Biochemist: The target is a ribonuclease from Flexivirga: MKTLLPRLGYTIAAASLVAGVGIAGAEAPARAAGTLPSCALSSLPPEATTTANLIKQGGPFPYPNNDGVVFQNREGILPQQAASYYHEYTVKTPNSTTRGARRIVTGGTPLTSPPNWYYTGDHYASFCKITGV

The starting antibody Fv, numbered sequentially along each chain: VH: QVQLQQSGAEVKKPGESLKISCEASGYDFTKYSIGWVRQMPGKGLEWMGIIGRHPSFRRYSPPFQGQVTITADRSITTAYLEWSSLKASDTAMYYCARPPMRENAKEPNPWGQGTLVTVSS VL: DIQMTQSPDSLAVSLGERATINCESSQTLYSLSYDDNALAWYQQKPGQPPKLLISWASYRVSGVPDRFSGSGSGTSFTLTISSLQAEDVAVYYCQQDVNLHPTFGQGTRLEIK

Structure prediction before any mutation:
């Protein structure tokens, strides 16, 4: 089976659904060209807040071989940035024996207080930009 | 049905500019990237670069950096490959392709039919 | 860049027999993001664009005959055609996409013996 979740798009922040609205409502030229929707941290699974707090603390992380590694952005879904700008962290899926499909991706430095935070619930197929971190 | 339709064959002289197109249909263009591949006569496949889902994202393989420009017009779901000044060594077949995604690992990835570019004096 | 080396450069196999094509990479193709190997196999017949056969080392693409299979991990990968058919005459390419600079192997020409 695909390691990725079942779907493409912004539905990861379904509670916020802002993903759908955000696509339409902000920064018209960039939005018309695929600008990311926003999602409040409080609207995401509570494990996202747990991961965000670990990032601010600098760890330790539950998946030390995976958490904090450079996110390659290989399909260019996030804005283009210098190599090693993006780092990824697991957001635990309750009762899963795998790391699941949920991640926080940070952009920029310092790593414990980065200027940009992104969430995916579908294994990098879509992202929303996290607000309220 | 998912399709990538490329513009027709081109015969050009060295020093001329050229812009070839790859029109996508049958899927949400904003959810996938588009890459370009060169195949020189009798040779293998070479990735040239990719235009990502984010409008600021373009990445070129090193031999092509500064040699071509990849762009897209999302309003007509079309990607482009452009030379400002062609060389004879640009004679090749050029393909556009939608790269496969991990979450859809068993889905076909469409390729365009190819655009033959011939550059000769 | 990650170098991809295929072996052999060409092979001839009798109809109904097994064909095996190997692909070696200069670096691991294991993606820590996806916990899997970012390696694809393409088939290209004369005058046609390449066609994806196998993605992520072992996932056979829908519509690809069951005789095609992929295996391997890390730096060593294999494409197997379990019972060669006449329509399988083509050039086969492996391709990595583990980082931002995808690269192809040099290609393997498969012919009927």
């Amino acid at each position: 089976m695909k390691t990725l979740l079942p779907r493409l798009g912004y539905t990861i922040a379904a509670a916020s659904l802002v993903a759908g609205v955000g696509i339409a409502g902000a920064e018209a030229p960039a939005r018309a060209a695929g600008t990311l929707p926003s999602c409040a941290l409080s609207s995401l699974p509570p494990e996202a807040t747990t991961t965000a707090n670990l990032i601010k603390q600098g760890g330790p992380f539950p998946y030390p071989n995976n958490d904090g590694v450079v996110f390659q952005n290989r399909e260019g879904i996030l804005p283009q940035q210098a190599a090693s700008y993006y780092h990824e962290y697991t957001v635990k899926t309750p009762n899963s024996t795998t790391r699941g499909a949920r991640r926080i991706v940070t952009g920029g430095t310092p790593l414990t207080s980065p200027p940009n935070w992104y969430y995916t619930g579908d294994h990098y197929a879509s992202f929303c930009k996290i607000t309220g971190v | 049905q998912v399709q990538l339709q490329q513009s027709g064959a081109e015969v050009k002289k060295p020093g001329e500019s050229l812009k070839i197109s790859c029109e996508a249909s049958g899927y949400d263009f904003t959810k996938y990237s588009i890459g370009w591949v060169r195949q020189m006569p009798g040779k293998g496949l070479e990735w040239m670069g990719i235009i990502g889902r984010h409008p600021s994202f373009r990445r070129y393989s090193p031999p092509f950096q500064g040699q071509v420009t990849i762009t897209a017009d999302r309003s007509i779901t079309t990607a482009y490959l452009e030379w400002s000044s062609l060389k004879a060594s640009d004679t090749a077949m050029y393909y556009c392709a939608r790269p496969p995604m991990r979450e859809n690992a068993k889905e076909p990835n469409p390729w365009g039919q190819g655009t033959l570019v011939t550059v000769s004096s | 860049d990650i170098q991809m080396t295929q072996s052999p450069d060409s092979l001839a196999v009798s109809l109904g027999e097994r064909a095996t094509i190997n692909c070696e990479s200069s670096q691991t193709l294991y993606s820590l993001s996806y916990d899997d190997n970012a390696l694809a196999w393409y088939q290209q017949k004369p005058g046609q664009p390449p066609k994806l056969l196998i993605s992520w080392a072992s996932y056979r693409v829908s519509g690809v005959p069951d005789r095609f299979s992929g295996s391997g991990s890390g730096t060593s990968f294999t494409l197997t055609i379990s019972s060669l058919q006449a329509e399988d005459v083509a050039v086969y390419y492996c391709q990595q996409d583990v980082n931002l600079h995808p690269t192809f192997g040099q290609g393997t020409r498969l012919e009927i013996k």

Structural biologist: All structures and binding effects here are computed predictions, not measurements.

Biochemist: The first round makes two heavy-chain mutations, K to F at position 31 and R to M at position 53. K31 has no steady contact; R53, in CDR-H2, hydrogen-bonds to the target's E75, G76 and A125 backbone and packs against I77. How would the interaction change?

Structural biologist: Predicted binding weakens greatly, with no reliable pose. Methionine cannot reproduce arginine's side-chain hydrogen bonding, a plausible cause, though F31 may contribute.

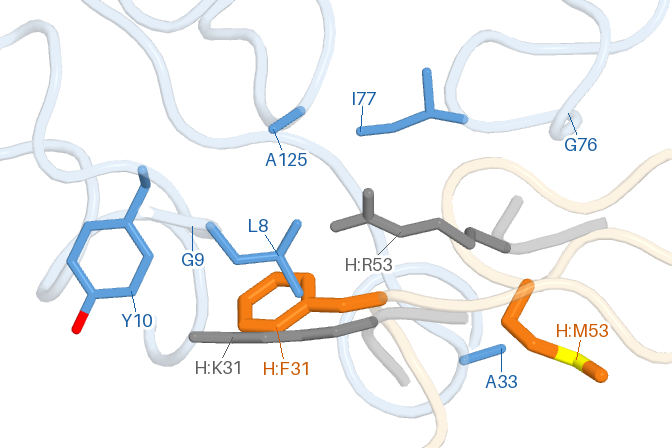
Heavy-chain R53M and K31F overlaid on the earlier pose near target G76, I77 and A125, with old side chains gray, new ones orange and target residues blue. Throughout, dashed lines are the polar contacts of just the one model drawn; some don't hold up in repeat predictions, and the text doesn't count them.

Biochemist: Is heavy-chain Y to V at position 32, a CDR-H1 residue without steady contact, bad news?

Structural biologist: Neither good nor bad, by prediction. Valine also makes no steady contact, though the pose shifts.

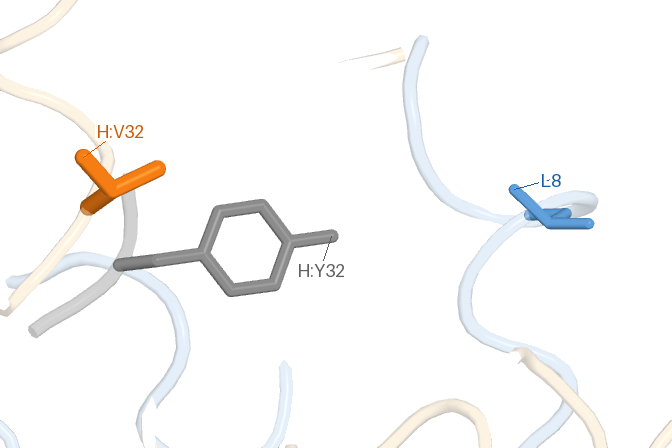
Heavy-chain Y32V near target L8.

Biochemist: I only have budget for improvements. Do light-chain Y to P at position 34 and L to R at position 100 qualify? Y34, in CDR-L1, rests against target H123 and Y124; L100, in CDR-L3, against Q72.

Structural biologist: They don't; predicted binding falls sharply. Proline only grazes the target, and neighboring backbone hydrogen bonds disappear. R100 bonds to target R74's backbone but brings two positive charges together. Either could hurt.

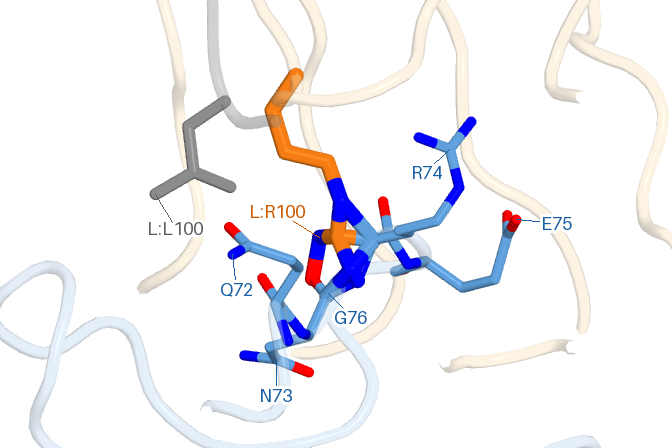
Light-chain L100R near target Q72 and R74.

Biochemist: What would heavy-chain R to K at position 102 and light-chain L to E at position 32 do? R102 has no steady contact; L32's backbone bonds to target N66 and R99, and its side chain meets V69.

Structural biologist: They would weaken modelled binding. K102 adds nothing, while E32 keeps the backbone bonds but loses V69, which probably prefers a hydrophobic partner. Neither mutation is isolated.

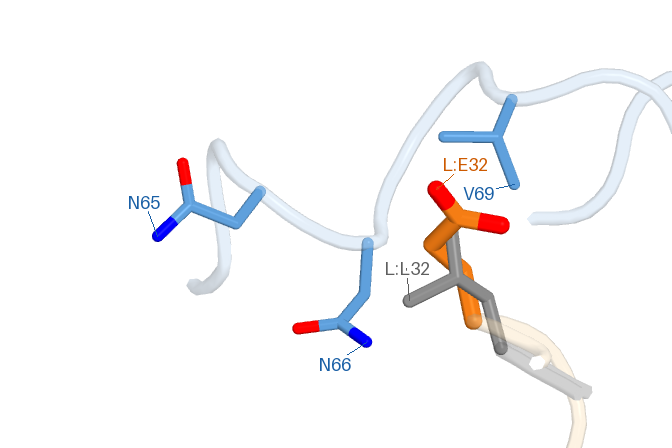
Light-chain L32E near target N66 and V69.

Biochemist: Are heavy-chain G to K at position 52 and S to A at position 56 bad news? G52 skims target E75 and G76; S56 hydrogen-bonds to Q80's backbone.

Structural biologist: Yes, predicted binding drops. Alanine lacks the bonding hydroxyl. Lysine reaches target R74's backbone, but the pose shifts and heavy-chain R53 loses its backbone bonds to E75 and G76, perhaps through crowding.

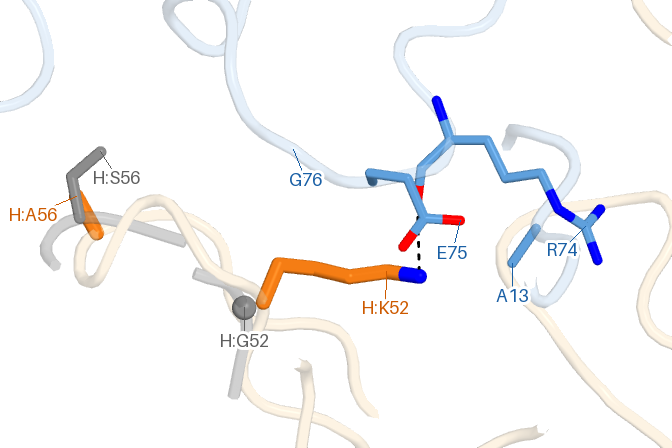
Heavy-chain G52K and S56A near target R74, E75 and G76, with the old binder overlaid on the new pose.

Biochemist: Do light-chain L to F at position 32 and Y to V at position 34 earn a place? The originals cover target V69, H123 and Y124.

Structural biologist: No, computed binding goes down. F32 trades V69 for N65 and loses its R99 bond; V34 keeps H123 and gains R7 but leaves Y124. Hydrophobicity alone seems insufficient; shape probably matters.

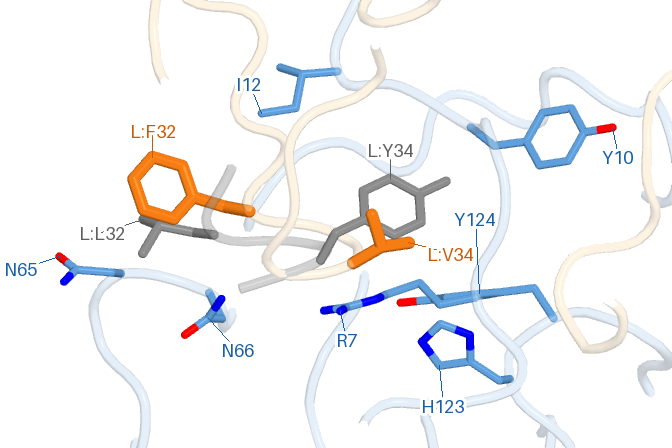
Light-chain L32F and Y34V near target R7, N65, H123 and Y124.

Biochemist: How about heavy-chain I to V at position 50 with light-chain D to P at position 35? I50 brushes target R74; D35 hydrogen-bonds to N66 and forms a salt bridge with R99.

Structural biologist: Predicted binding is much weaker. Neither replacement holds a contact, and light-chain L32 loses both backbone bonds. Proline probably costs more, removing a charge and constraining the loop, but the mutations come together.

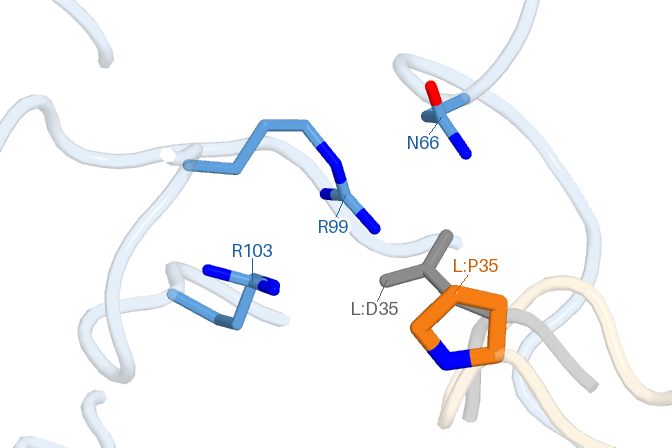
Light-chain D35P near target N66 and R99.

Biochemist: Would heavy-chain E to D at position 107 hurt? This CDR-H3 residue has no steady contact.

Structural biologist: It is predicted to be neutral. The shorter acid likewise finds no partner.

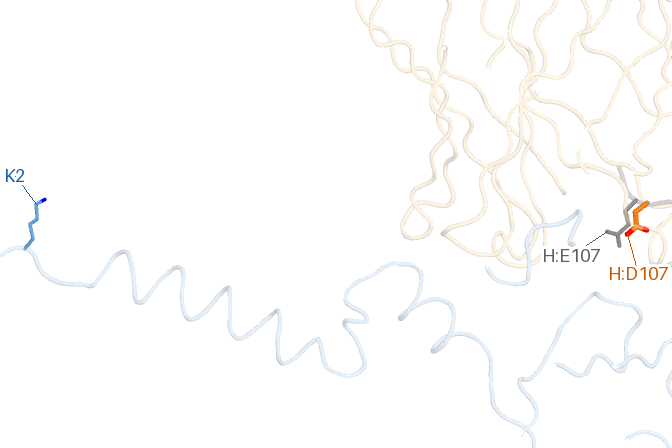
Heavy-chain E107D near target K2.

Biochemist: Are heavy-chain R to N at position 58 and light-chain N to L at position 99 worth funding? R58's backbone bonds to target Q80; N99 grazes Q72 and R74.

Structural biologist: No, predicted binding is flat. N58 keeps the bond, which needs no particular side chain, and L99 only skims Q72. Heavy-chain S56's bond to Q80 goes without evident cost.

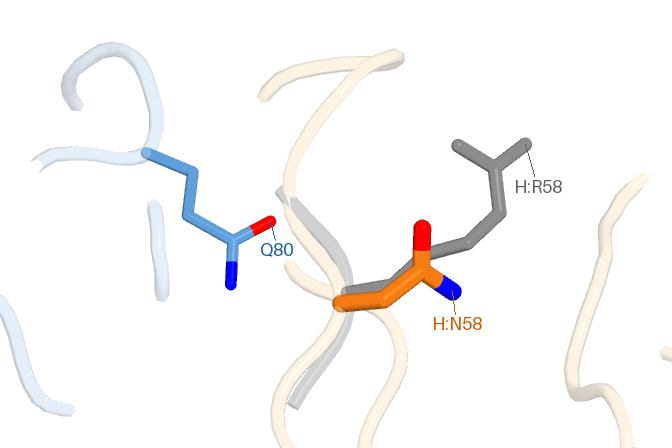
Heavy-chain R58N near target Q80.

Biochemist: How would heavy-chain M to P at position 101 change things? This CDR-H3 methionine packs against target E75 and A125.

Structural biologist: It would strengthen predicted binding, so it enters the working design. Proline has no steady contact, but the pose shifts: light-chain S33 gains a backbone bond to target R99, and heavy-chain R102 sits by E75 and R74. Proline may favor a useful loop shape.

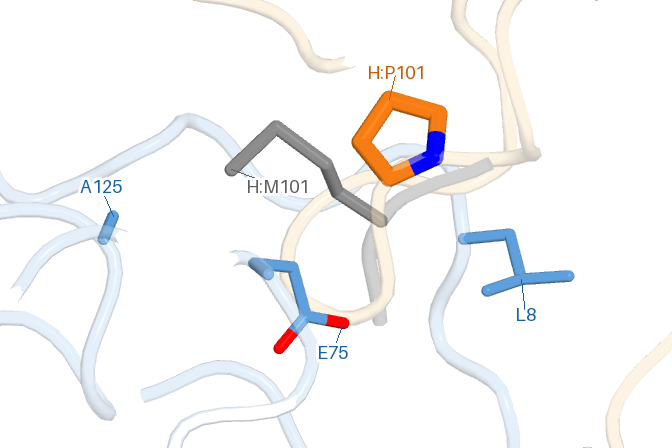
Heavy-chain M101P near target E75 and A125.

Biochemist: Are heavy-chain R to Y at position 102 and P to K at position 108 bad news? R102 now salt-bridges target E75, close to positive R74; P108 has no steady contact.

Structural biologist: Neither good nor bad in the model, so the working design stands. Tyrosine packs against both residues and bonds to E75 through its backbone. Losing the attraction and the repulsion together may even out.

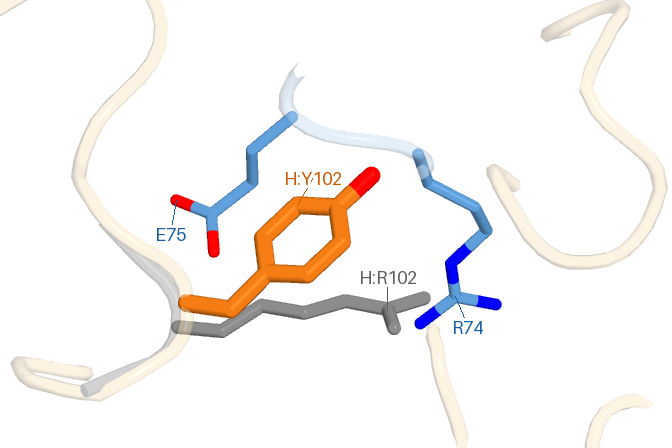
Heavy-chain R102Y near target R74 and E75.

Biochemist: Does light-chain V to T at position 98 qualify as an improvement? Valine just brushes target Q72.

Structural biologist: It doesn't; expected binding is level. The added hydroxyl finds no steady partner on the target.

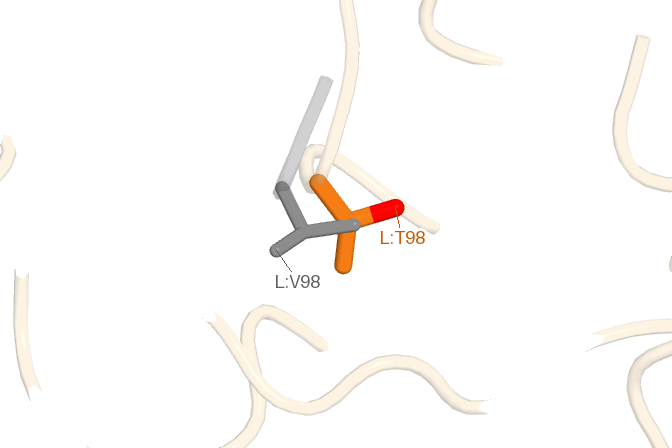
Light-chain V98T, with no target residue close enough to draw.

Biochemist: What would heavy-chain P to K at position 108 do alongside light-chain V to A at position 61? Neither original holds a target contact.

Structural biologist: Predicted binding strengthens, and both are carried forward. Neither replacement contacts the target, although heavy-chain E103 moves from A125 to hydrogen-bond with H123. The effect looks indirect, and the contacts don't reveal which mutation is responsible.

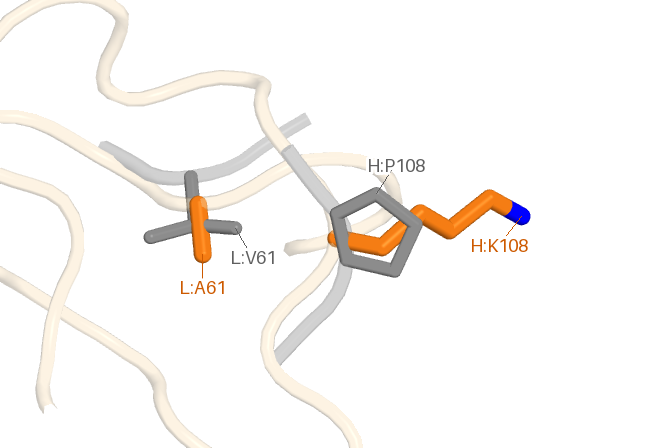
Heavy-chain P108K and light-chain V61A, with no target residue close enough to draw.

Biochemist: Are light-chain Y to F at position 30 and L to G at position 100 bad news? Y30 has no steady contact; L100 leans on target Q72.

Structural biologist: No, the prediction is good news, and both join the working design. F30 stays uninvolved and G100 grazes target R74. As the pose shifts, heavy-chain R59 bonds to Q72's backbone and heavy-chain R102 escapes R74's like charge. Removing leucine may make room, though F30 could contribute.

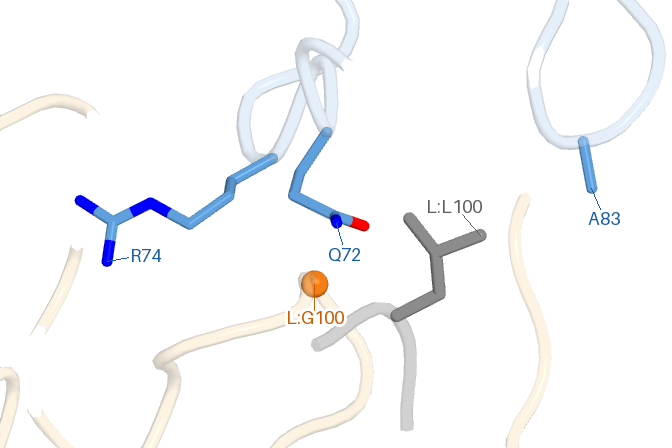
Light-chain L100G near target Q72 and R74.

Biochemist: Does light-chain Y to S at position 34 make the cut? Tyrosine still lies against target H123 and Y124.

Structural biologist: It doesn't; modelled binding declines. Serine only skims R99 and H123. This lone mutation suggests that the ring's broad packing surface matters.

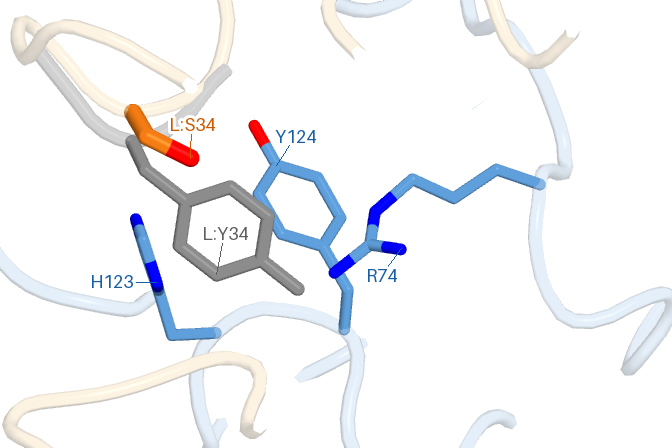
Light-chain Y34S near target H123 and Y124.

Biochemist: How would heavy-chain D to Q at position 28 with light-chain Y to Q at position 34 fare? D28 has no steady contact, while Y34 has those two ring partners.

Structural biologist: Predicted binding weakens. Q28 adds no contact; Q34 retains Y124 but loses H123. Glutamine probably cannot replace the ring either, although Q28's share is unknown.

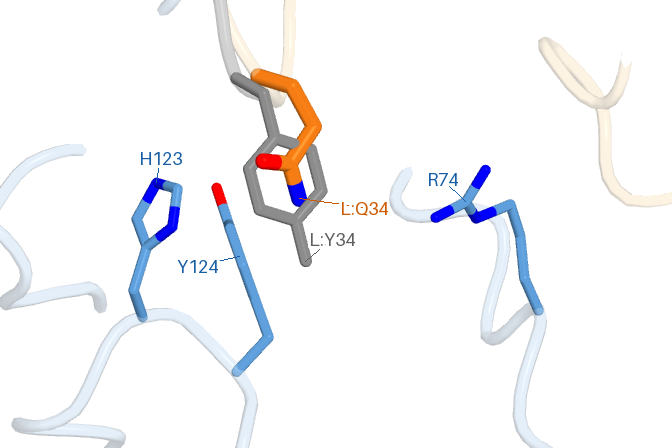
Light-chain Y34Q near target H123 and Y124.

Biochemist: Which design is best overall?

Structural biologist: The one with heavy-chain P101 and K108 and light-chain F30, A61 and G100, predicted to bind far better than the start: VH: QVQLQQSGAEVKKPGESLKISCEASGYDFTKYSIGWVRQMPGKGLEWMGIIGRHPSFRRYSPPFQGQVTITADRSITTAYLEWSSLKASDTAMYYCARPPPRENAKEKNPWGQGTLVTVSS VL: DIQMTQSPDSLAVSLGERATINCESSQTLFSLSYDDNALAWYQQKPGQPPKLLISWASYRASGVPDRFSGSGSGTSFTLTISSLQAEDVAVYYCQQDVNGHPTFGQGTRLEIK

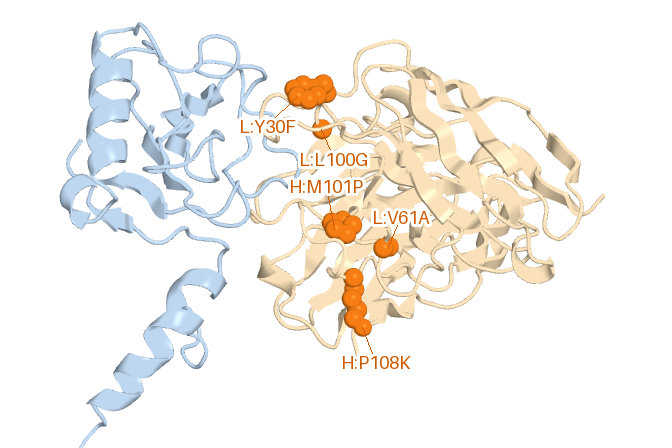
The final complex, with target pale blue, binder pale orange and changed side chains as orange spheres.

Biochemist: What does this target want from a binder?

Structural biologist: The predictions favor two main grips. In CDR-L1, keep leucine at 32 against target V69, serine at 33 bonding to E88, aspartate at 35 for N66 and R99, and tyrosine at 34 against H123 and Y124. Every variant replacing that tyrosine has weaker predicted binding.

In CDR-H2, R53, H54, F57 and R58 follow the target's E75 to Q80 loop with backbone bonds and packing. Arginine at 53 and glycine at 52 look worth keeping, although each was changed only in a pair.

Around those grips, the predictions favor heavy-chain proline at 101, with R102 meeting target E75 and E103 meeting H123, and tentatively light-chain glycine at 100. They caution against proline at light-chain 34 or 35, bulk at heavy-chain 52, and added positive charge beside target R74.